# Designing a minibinder for a GIY-YIG nuclease family protein

Target, from Rhodospirillales: MTKEPSPYYLYVVMNGAGLLYTGIALDVDARLEHHNGGTGAKFTRGRGPWAVVHEEGPMDHGDALRREMAVKRDRSLKASLKAKFARNGKNEAG

Starting binder, 85 residues: SEEERKRLEAELARLYRVRRYLDILPIRIAGQFNSYIEAHKNGEISDEEFRKAKGTYLFMKVFYEARRKRVTEKIAEVKRRLKEL

Predicted starting complex, target first:
């Protein structure tokens, strides 16, 4: 019997307004499709487009849940992700 | 093994589908941004509103392109592993 961890990923998506959504998934790209297609989480519906700005994994389901809770409370990480948004918004403004 | 080969072939097919989606996303957001270009040209939105729309477009484009690059790298890795079986 295999004891290999399930390949869960912790991910963060951001929209053009700088809103962040944190989740876990077996397939982050499929979840991105759902968020951008309006079939994702209630929070992300109508607020697209979304882009993946952070990803961790693979890890087992329990570790992914713990990381999700930790990331939701990690003000330093969120600040750094929003800072990337500000920089990228200026790259082609000139 | 034959099971590993099948798993890698399925992963490769999935990665190609993902990359195709990431090719479509920039086109979709460019179309959305084009309506802001027209509204700004016609005086229907302010310079500030246009600047925000452009910033959003450029932000999304950068991140979609970066993710596409990582997917392309994963495709190459899976291809290497298939050749080694």
């Amino acid at each position: 019997m295999t004891k290999e961890p399930s390949p869960y990923y912790l991910y963060v998506v951001m929209n053009g307004a700088g809103l962040l959504y944190t989740g876990i998934a077996l397939d982050v790209d499929a979840r991105l499709e759902h968020h951008n297609g309006g079939t994702g989480a209630k929070f992300t519906r109508g607020r697209g487009p979304w882009a993946v700005v952070h990803e961790e994994g693979p890890m087992d389901h329990g570790d992914a849940l713990r990381r999700e809770m930790a990331v939701k409370r990690d003000r330093s990480l969120k600040a750094s992700l929003k800072a990337k948004f500000a920089r990228n918004g200026k790259n082609e403004a000139g | 093994s034959e099971e590993e080969r099948k798993r890698l072939e399925a992963e490769l097919a999935r990665l190609y589908r993902v990359r195709r989606y990431l090719d479509i996303l920039p086109i979709r957001i460019a179309g959305q941004f084009n309506s802001y270009i027209e509204a700004h040209k016609n005086g229907e939105i302010s310079d500030e509103e246009f600047r925000k729309a452009k910033g959003t477009y450029l932000f999304m484009k950068v991140f979609y392109e970066a993710r596409r690059k990582r997917v392309t790298e994963k495709i190459a890795e899976v291809k290497r592993r298939l050749k080694e079986l």

The site combines a polar stretch of the target, around D27, D29 and E33, with a more hydrophobic patch of strand and loop around M14 and P49 to V53. Binder helix 1 mainly faces the former, and helix 2 the latter. Every structure and outcome here comes from a prediction model, and no binding has been measured.

Each design is made from the working design, the best so far, and compared with it.

## Helix 2 and the target strands

Design 1. Binder M60 rests against target N15, P49 and W50. What does M60L do?

Prediction: Predicted affinity rises sharply, and M60L enters the working design. L60 touches only target P49, while binder F59 gains target N15, A51 and V53. The shorter, branched leucine may let the neighboring ring settle against the strands.

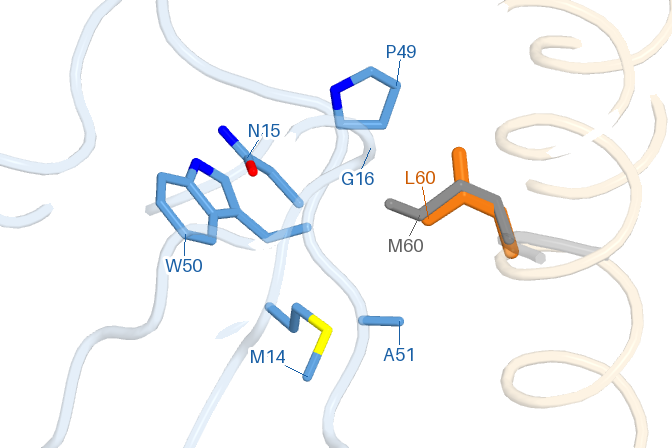
M60L near target N15, P49 and W50, with the old side chain gray, the new one orange and target residues blue. Throughout, dashed lines are the polar contacts of just the one model drawn; the discussion ignores those that don't recur across predictions.

Design 2. Binder V62 touches target N88, and binder F63 meets target V53 and K84. How does V62S with F63P fare?

Prediction: This is a far poorer predicted binder, with no reliable placement on the target. Proline may disrupt helix 2, though the serine could also contribute.

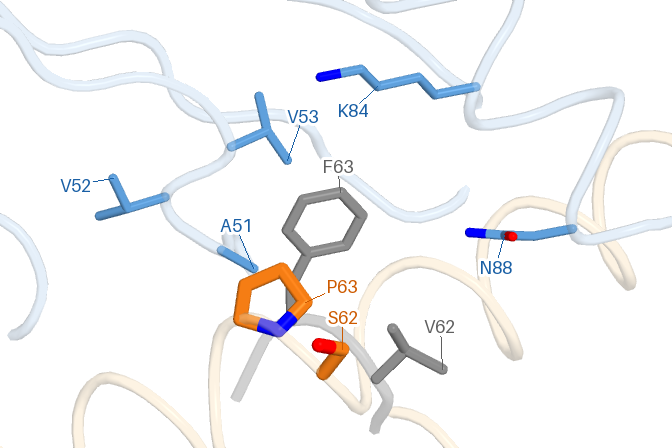
V62S and F63P beside target V53, K84 and N88.

Design 3. Binder T56 hydrogen-bonds to the backbone of target G16, while binder R67 touches target V52 and forms salt bridges with target D29 and E55. What follows from T56Y with R67K?

Prediction: Predicted affinity falls steeply, and the binding mode becomes uncertain. Tyrosine may crowd the target loop, or lysine may fail to span both carboxylates as arginine does.

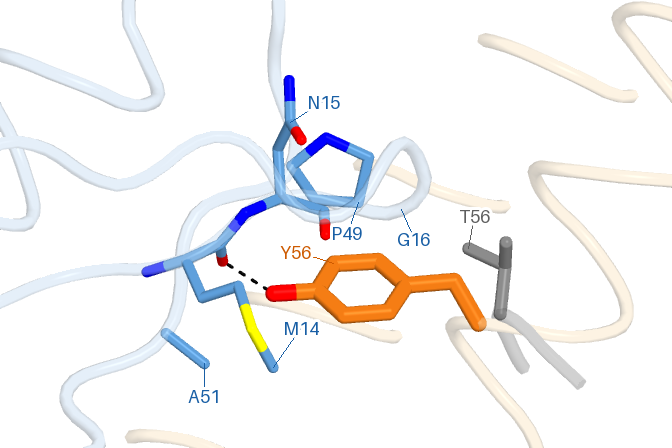
T56Y beside target N15 and G16.

Design 4. Binder Q32 grazes target P49, binder G55 grazes target G89, and binder F63 lies against target V53 and K84. What do Q32L, G55Q and F63L do together?

Prediction: The design is expected to be a much weaker binder. No dependable complex emerges, so contacts cannot show which mutation is responsible.

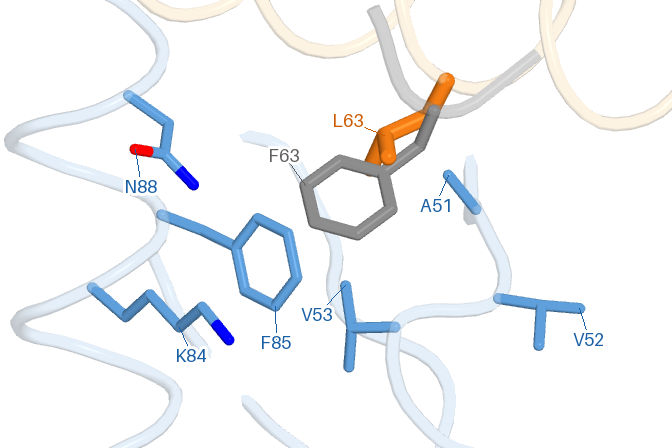
F63L near target V53, K84 and F85.

Design 5. Binder F59 sits among target M14, N15, A51, V53 and F85, with binder F63 alongside on target V53 and K84. What happens with F59V and F63V?

Prediction: Predicted affinity decreases greatly, and the model cannot place the binder with confidence. Valine's short reach and low helix propensity could matter at either position.

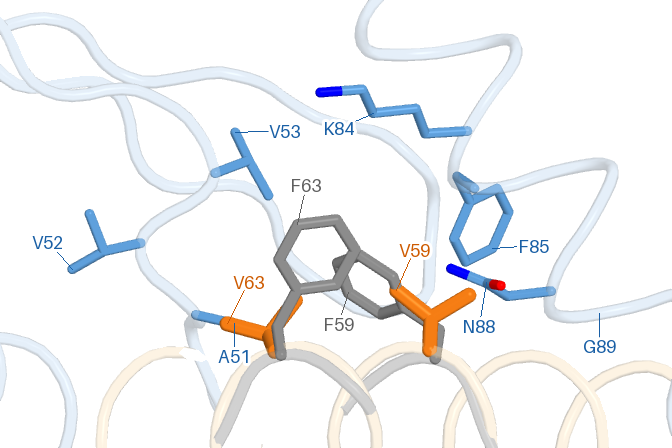
F59V and F63V, laid onto the earlier design's pose, near target A51, V53 and F85.

Design 6. Binder Y64 lies against target W50 and A51 and hydrogen-bonds to the W50 backbone. What is the effect of Y64F?

Prediction: A much weaker binder is expected, with no settled position on the target. Phenylalanine lacks only the hydroxyl, which suggests that the hydrogen bond helps locate helix 2.

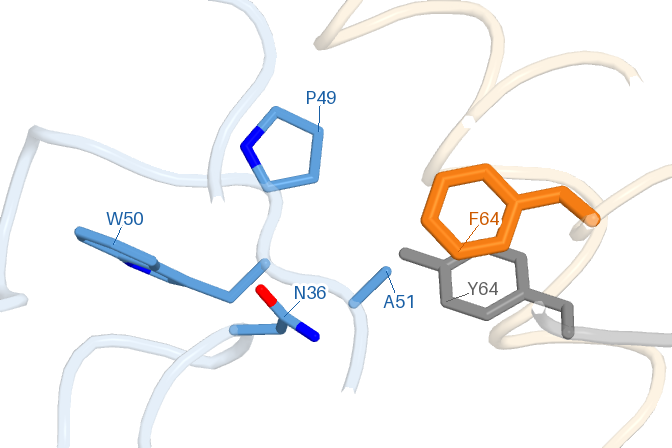
Y64F beside target W50 and A51.

## The target helix and the neighboring patch

Design 7. Neither K6 nor L22 of the binder touches the target consistently. What comes of K6R with L22Y?

Prediction: Predicted affinity increases, and both mutations are carried forward. Y22 hydrogen-bonds to target D29 and packs against target D29 and L32, while R6 makes no lasting contact. Binder T56 loses its hydrogen bond, and binder F63 leaves target K84. The tyrosine's added reach is a plausible explanation, but neither mutation is tested alone.

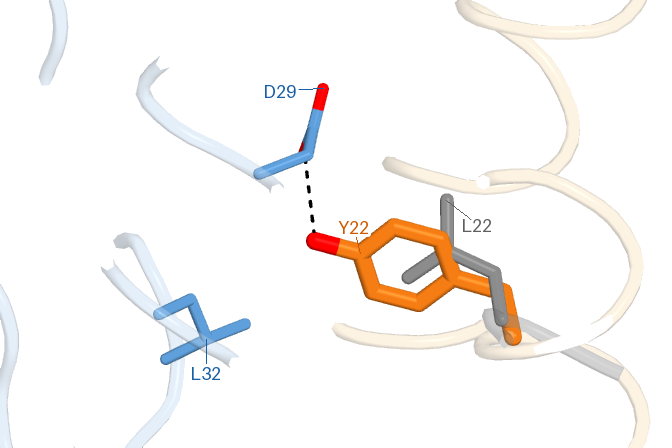
L22Y beside target D29 and L32.

Design 8. Binder Y64 still contacts target W50 and A51, with its backbone hydrogen bond intact. How does Y64F fare in this working design?

Prediction: Predicted affinity again falls sharply. F64 keeps the packing but loses the hydrogen bond, which strengthens the case for the hydroxyl. Elsewhere, binder I29 gains target P49 and binder F59 loses target N15.

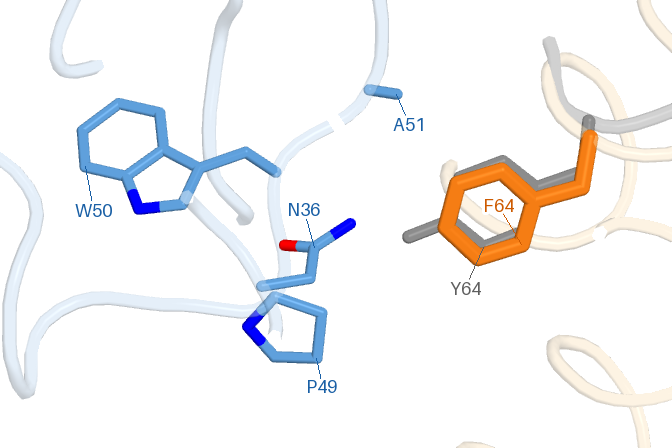
Y64F among target N36, P49, W50 and A51.

Design 9. Binder I29 only brushes target P49. What does I29V change?

Prediction: Predicted affinity is about the same, so the working design keeps I29. V29 settles against target P49, and binder T56 regains its hydrogen bond to target G16. This position seems to accept either branched hydrophobic side chain.

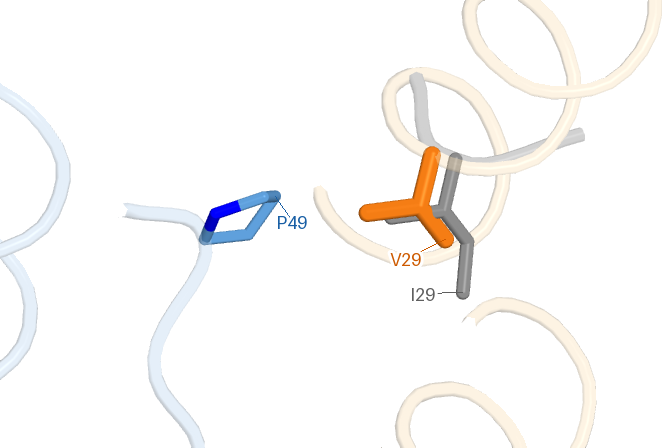
I29V beside target P49.

Design 10. Binder F59 contacts target M14, N15, A51, V53 and F85. What happens when F59Y adds a hydroxyl?

Prediction: The result is a far poorer predicted binder. Y59 keeps target M14 and F85 and reaches target N88, but leaves target N15, A51 and V53. A hydroxyl is probably costly to bury in this largely nonpolar patch, so the ring may shift.

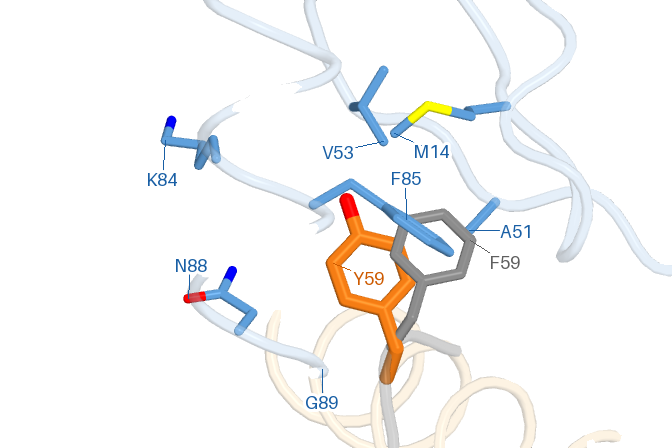
F59Y among target M14, V53, F85 and N88.

Design 11. Binder Y21 lies along target L32 and E33 and hydrogen-bonds to target N36. How does Y21L compare?

Prediction: Predicted affinity decreases steeply. L21 retains only target E33, and binder F59 loses target N15 and A51. Leucine's side chain cannot hydrogen-bond and appears too short to cover this face of the target helix.

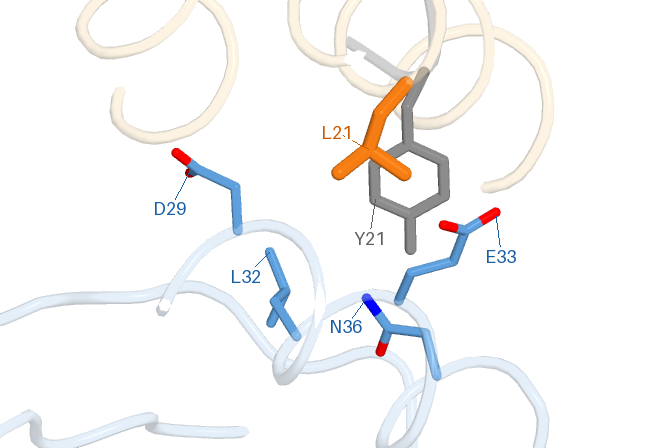
Y21L beside target L32, E33 and N36.

Design 12. Binder L25 makes glancing contact with target N36. What does L25G do?

Prediction: This design is expected to be a much weaker binder. G25 has no persistent contact, and binder Y21 loses target L32, although binder Y64 gains a hydrogen bond to target N36. These changes hardly explain so large an effect; glycine's flexibility may destabilize helix 1.

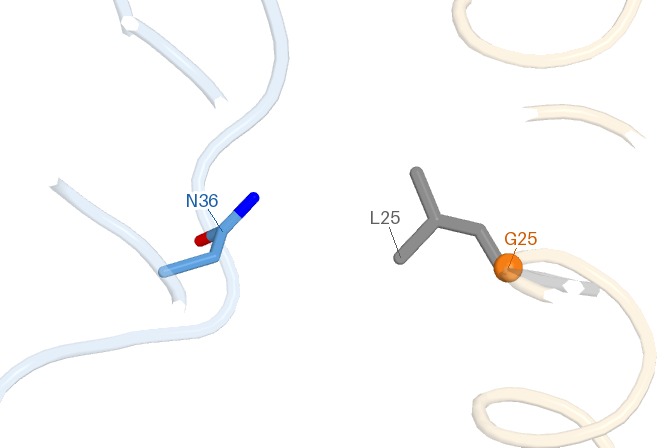
L25G near target N36.

Design 13. Binder Y64 meets target A51 and both packs against and hydrogen-bonds to target W50. What follows from Y64L?

Prediction: Predicted affinity falls a long way. L64 touches only target A51. Binder L60 loses target P49, which binder I29 and Q32 now contact, and binder F59 loses target N15 and A51. Like phenylalanine, leucine lacks the hydroxyl, the likely common cause.

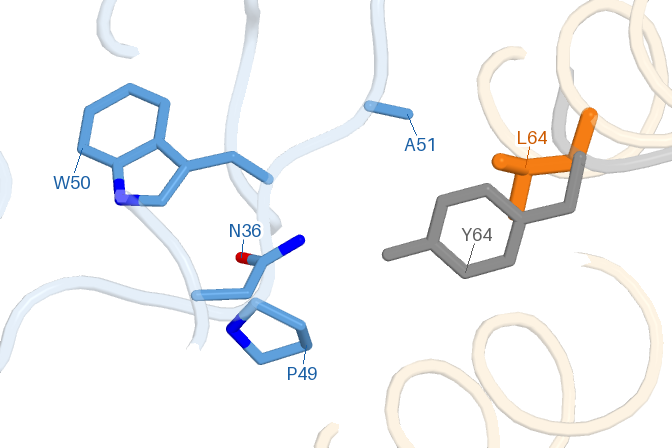
Y64L near target P49, W50 and A51.

## The rim and center of the site

Design 14. Binder Y21 contacts target L32, E33 and N36, while binder K54 has no regular partner on the target. What does Y21L with K54R do?

Prediction: Predicted affinity decreases, and the working design stands. L21 again keeps only target E33, while R54 forms a salt bridge with target E92. The loss is smaller than with Y21L alone, so this charge pair may partly compensate.

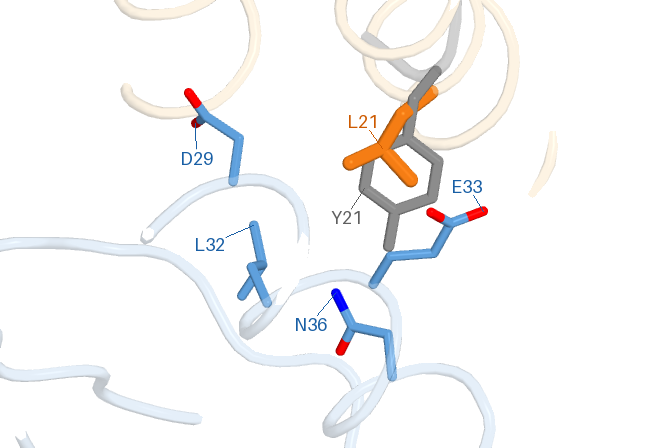
Y21L near target D29, L32, E33 and N36.

Design 15. Binder V18 touches target D29, binder K54 lacks a lasting contact, and binder F63 rests on target V53. How do V18A, K54R and F63Q fare together?

Prediction: This is a better predicted binder, and all three mutations join the working design. A18 still touches target D29, R54 just grazes target E92, and Q63 lies against target A51 and F85. Binder R14 loses its salt bridge to target D27, and binder F59 loses target N15. Position 63 evidently can do without a ring, but the gain cannot be assigned to one mutation.

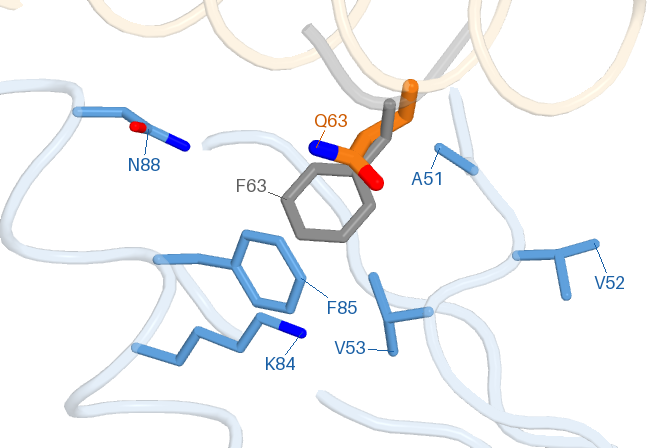
F63Q among target A51, V53 and F85.

Design 16. Binder F59 now sits against target M14, A51, V53 and F85. What does F59V do alone?

Prediction: Predicted affinity falls sharply, leaving no trustworthy model of the complex. Valine probably cannot fill the space the ring occupies. Taken with F59Y, this suggests that both size and nonpolar character matter.

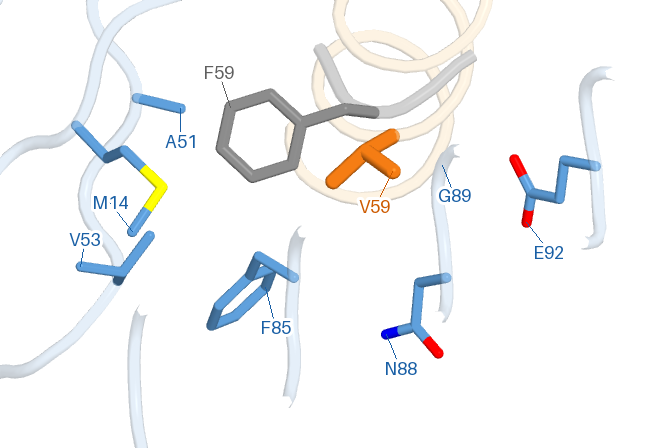
F59V among target M14, A51, V53 and F85.

Design 17. Binder Y21 still covers target L32 and E33 and hydrogen-bonds to target N36. What is the effect of Y21S?

Prediction: A weaker binder is expected. S21 merely skims target E33, and binder Q63 loses target F85. Binder L25 and R28 pick up target N36, and binder I29 gains target P49, without making up the difference. Serine has a hydroxyl but, like leucine, presumably lacks tyrosine's reach.

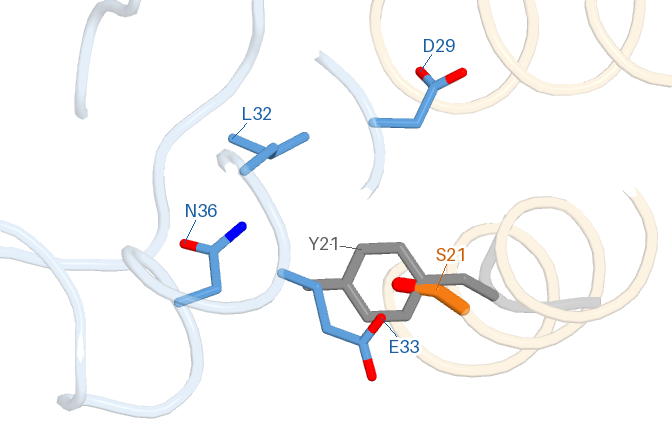
Y21S beside target L32, E33 and N36.

Design 18. Binder R14 rests against target D27. What happens with R14Y?

Prediction: Predicted affinity decreases greatly. Y14 makes only faint contact with target D27. A positive charge may suit this acidic stretch even without a salt bridge, though the contacts alone do not explain the size of the loss.

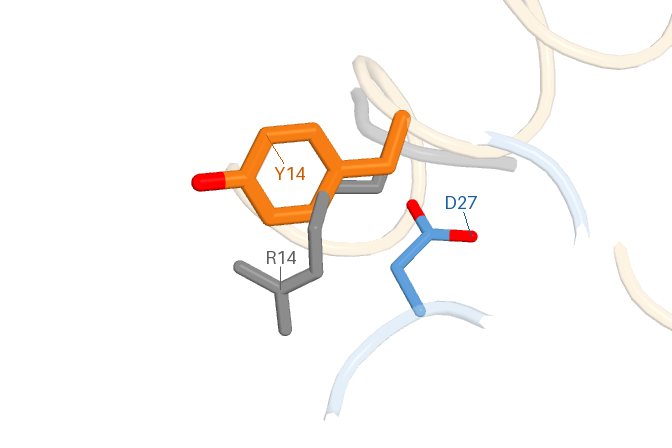
R14Y beside target D27.

## The whole interface

The best design overall is design 15, a far better predicted binder than the start, with a confidently modelled interface. It carries K6R, V18A, L22Y, K54R, M60L and F63Q.

Final binder: SEEERRRLEAELARLYRARRYYDILPIRIAGQFNSYIEAHKNGEISDEEFRKARGTYLFLKVQYEARRKRVTEKIAEVKRRLKEL

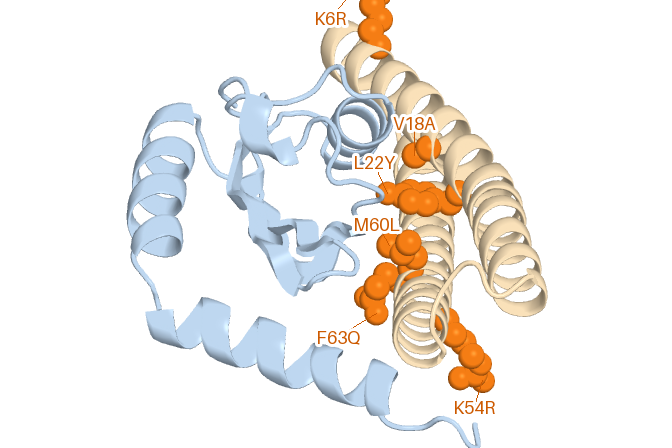
The final complex, with the target pale blue, the binder pale orange and side chains that differ from the start as orange spheres.

On binder helix 2, the predictions favor phenylalanine at 59 to fill the hydrophobic patch, leucine over methionine at 60, and tyrosine at 64 to hydrogen-bond to the backbone of target W50. Binder R67 pairs with target D29 and E55, and glutamine fits at binder position 63, though neither position is tested alone.

On binder helix 1, they favor arginine at 14 near target D27, tyrosine at 21 reaching target N36, and leucine over glycine at 25. Tyrosine at 22, introduced together with K6R, adds a hydrogen bond to target D29.

The predictions disfavor shrinking binder F59 or giving it a hydroxyl, removing the hydroxyl of binder Y64, shortening binder Y21, and replacing binder R14 with tyrosine. Introducing glycine or proline within the contacting helices also appears risky.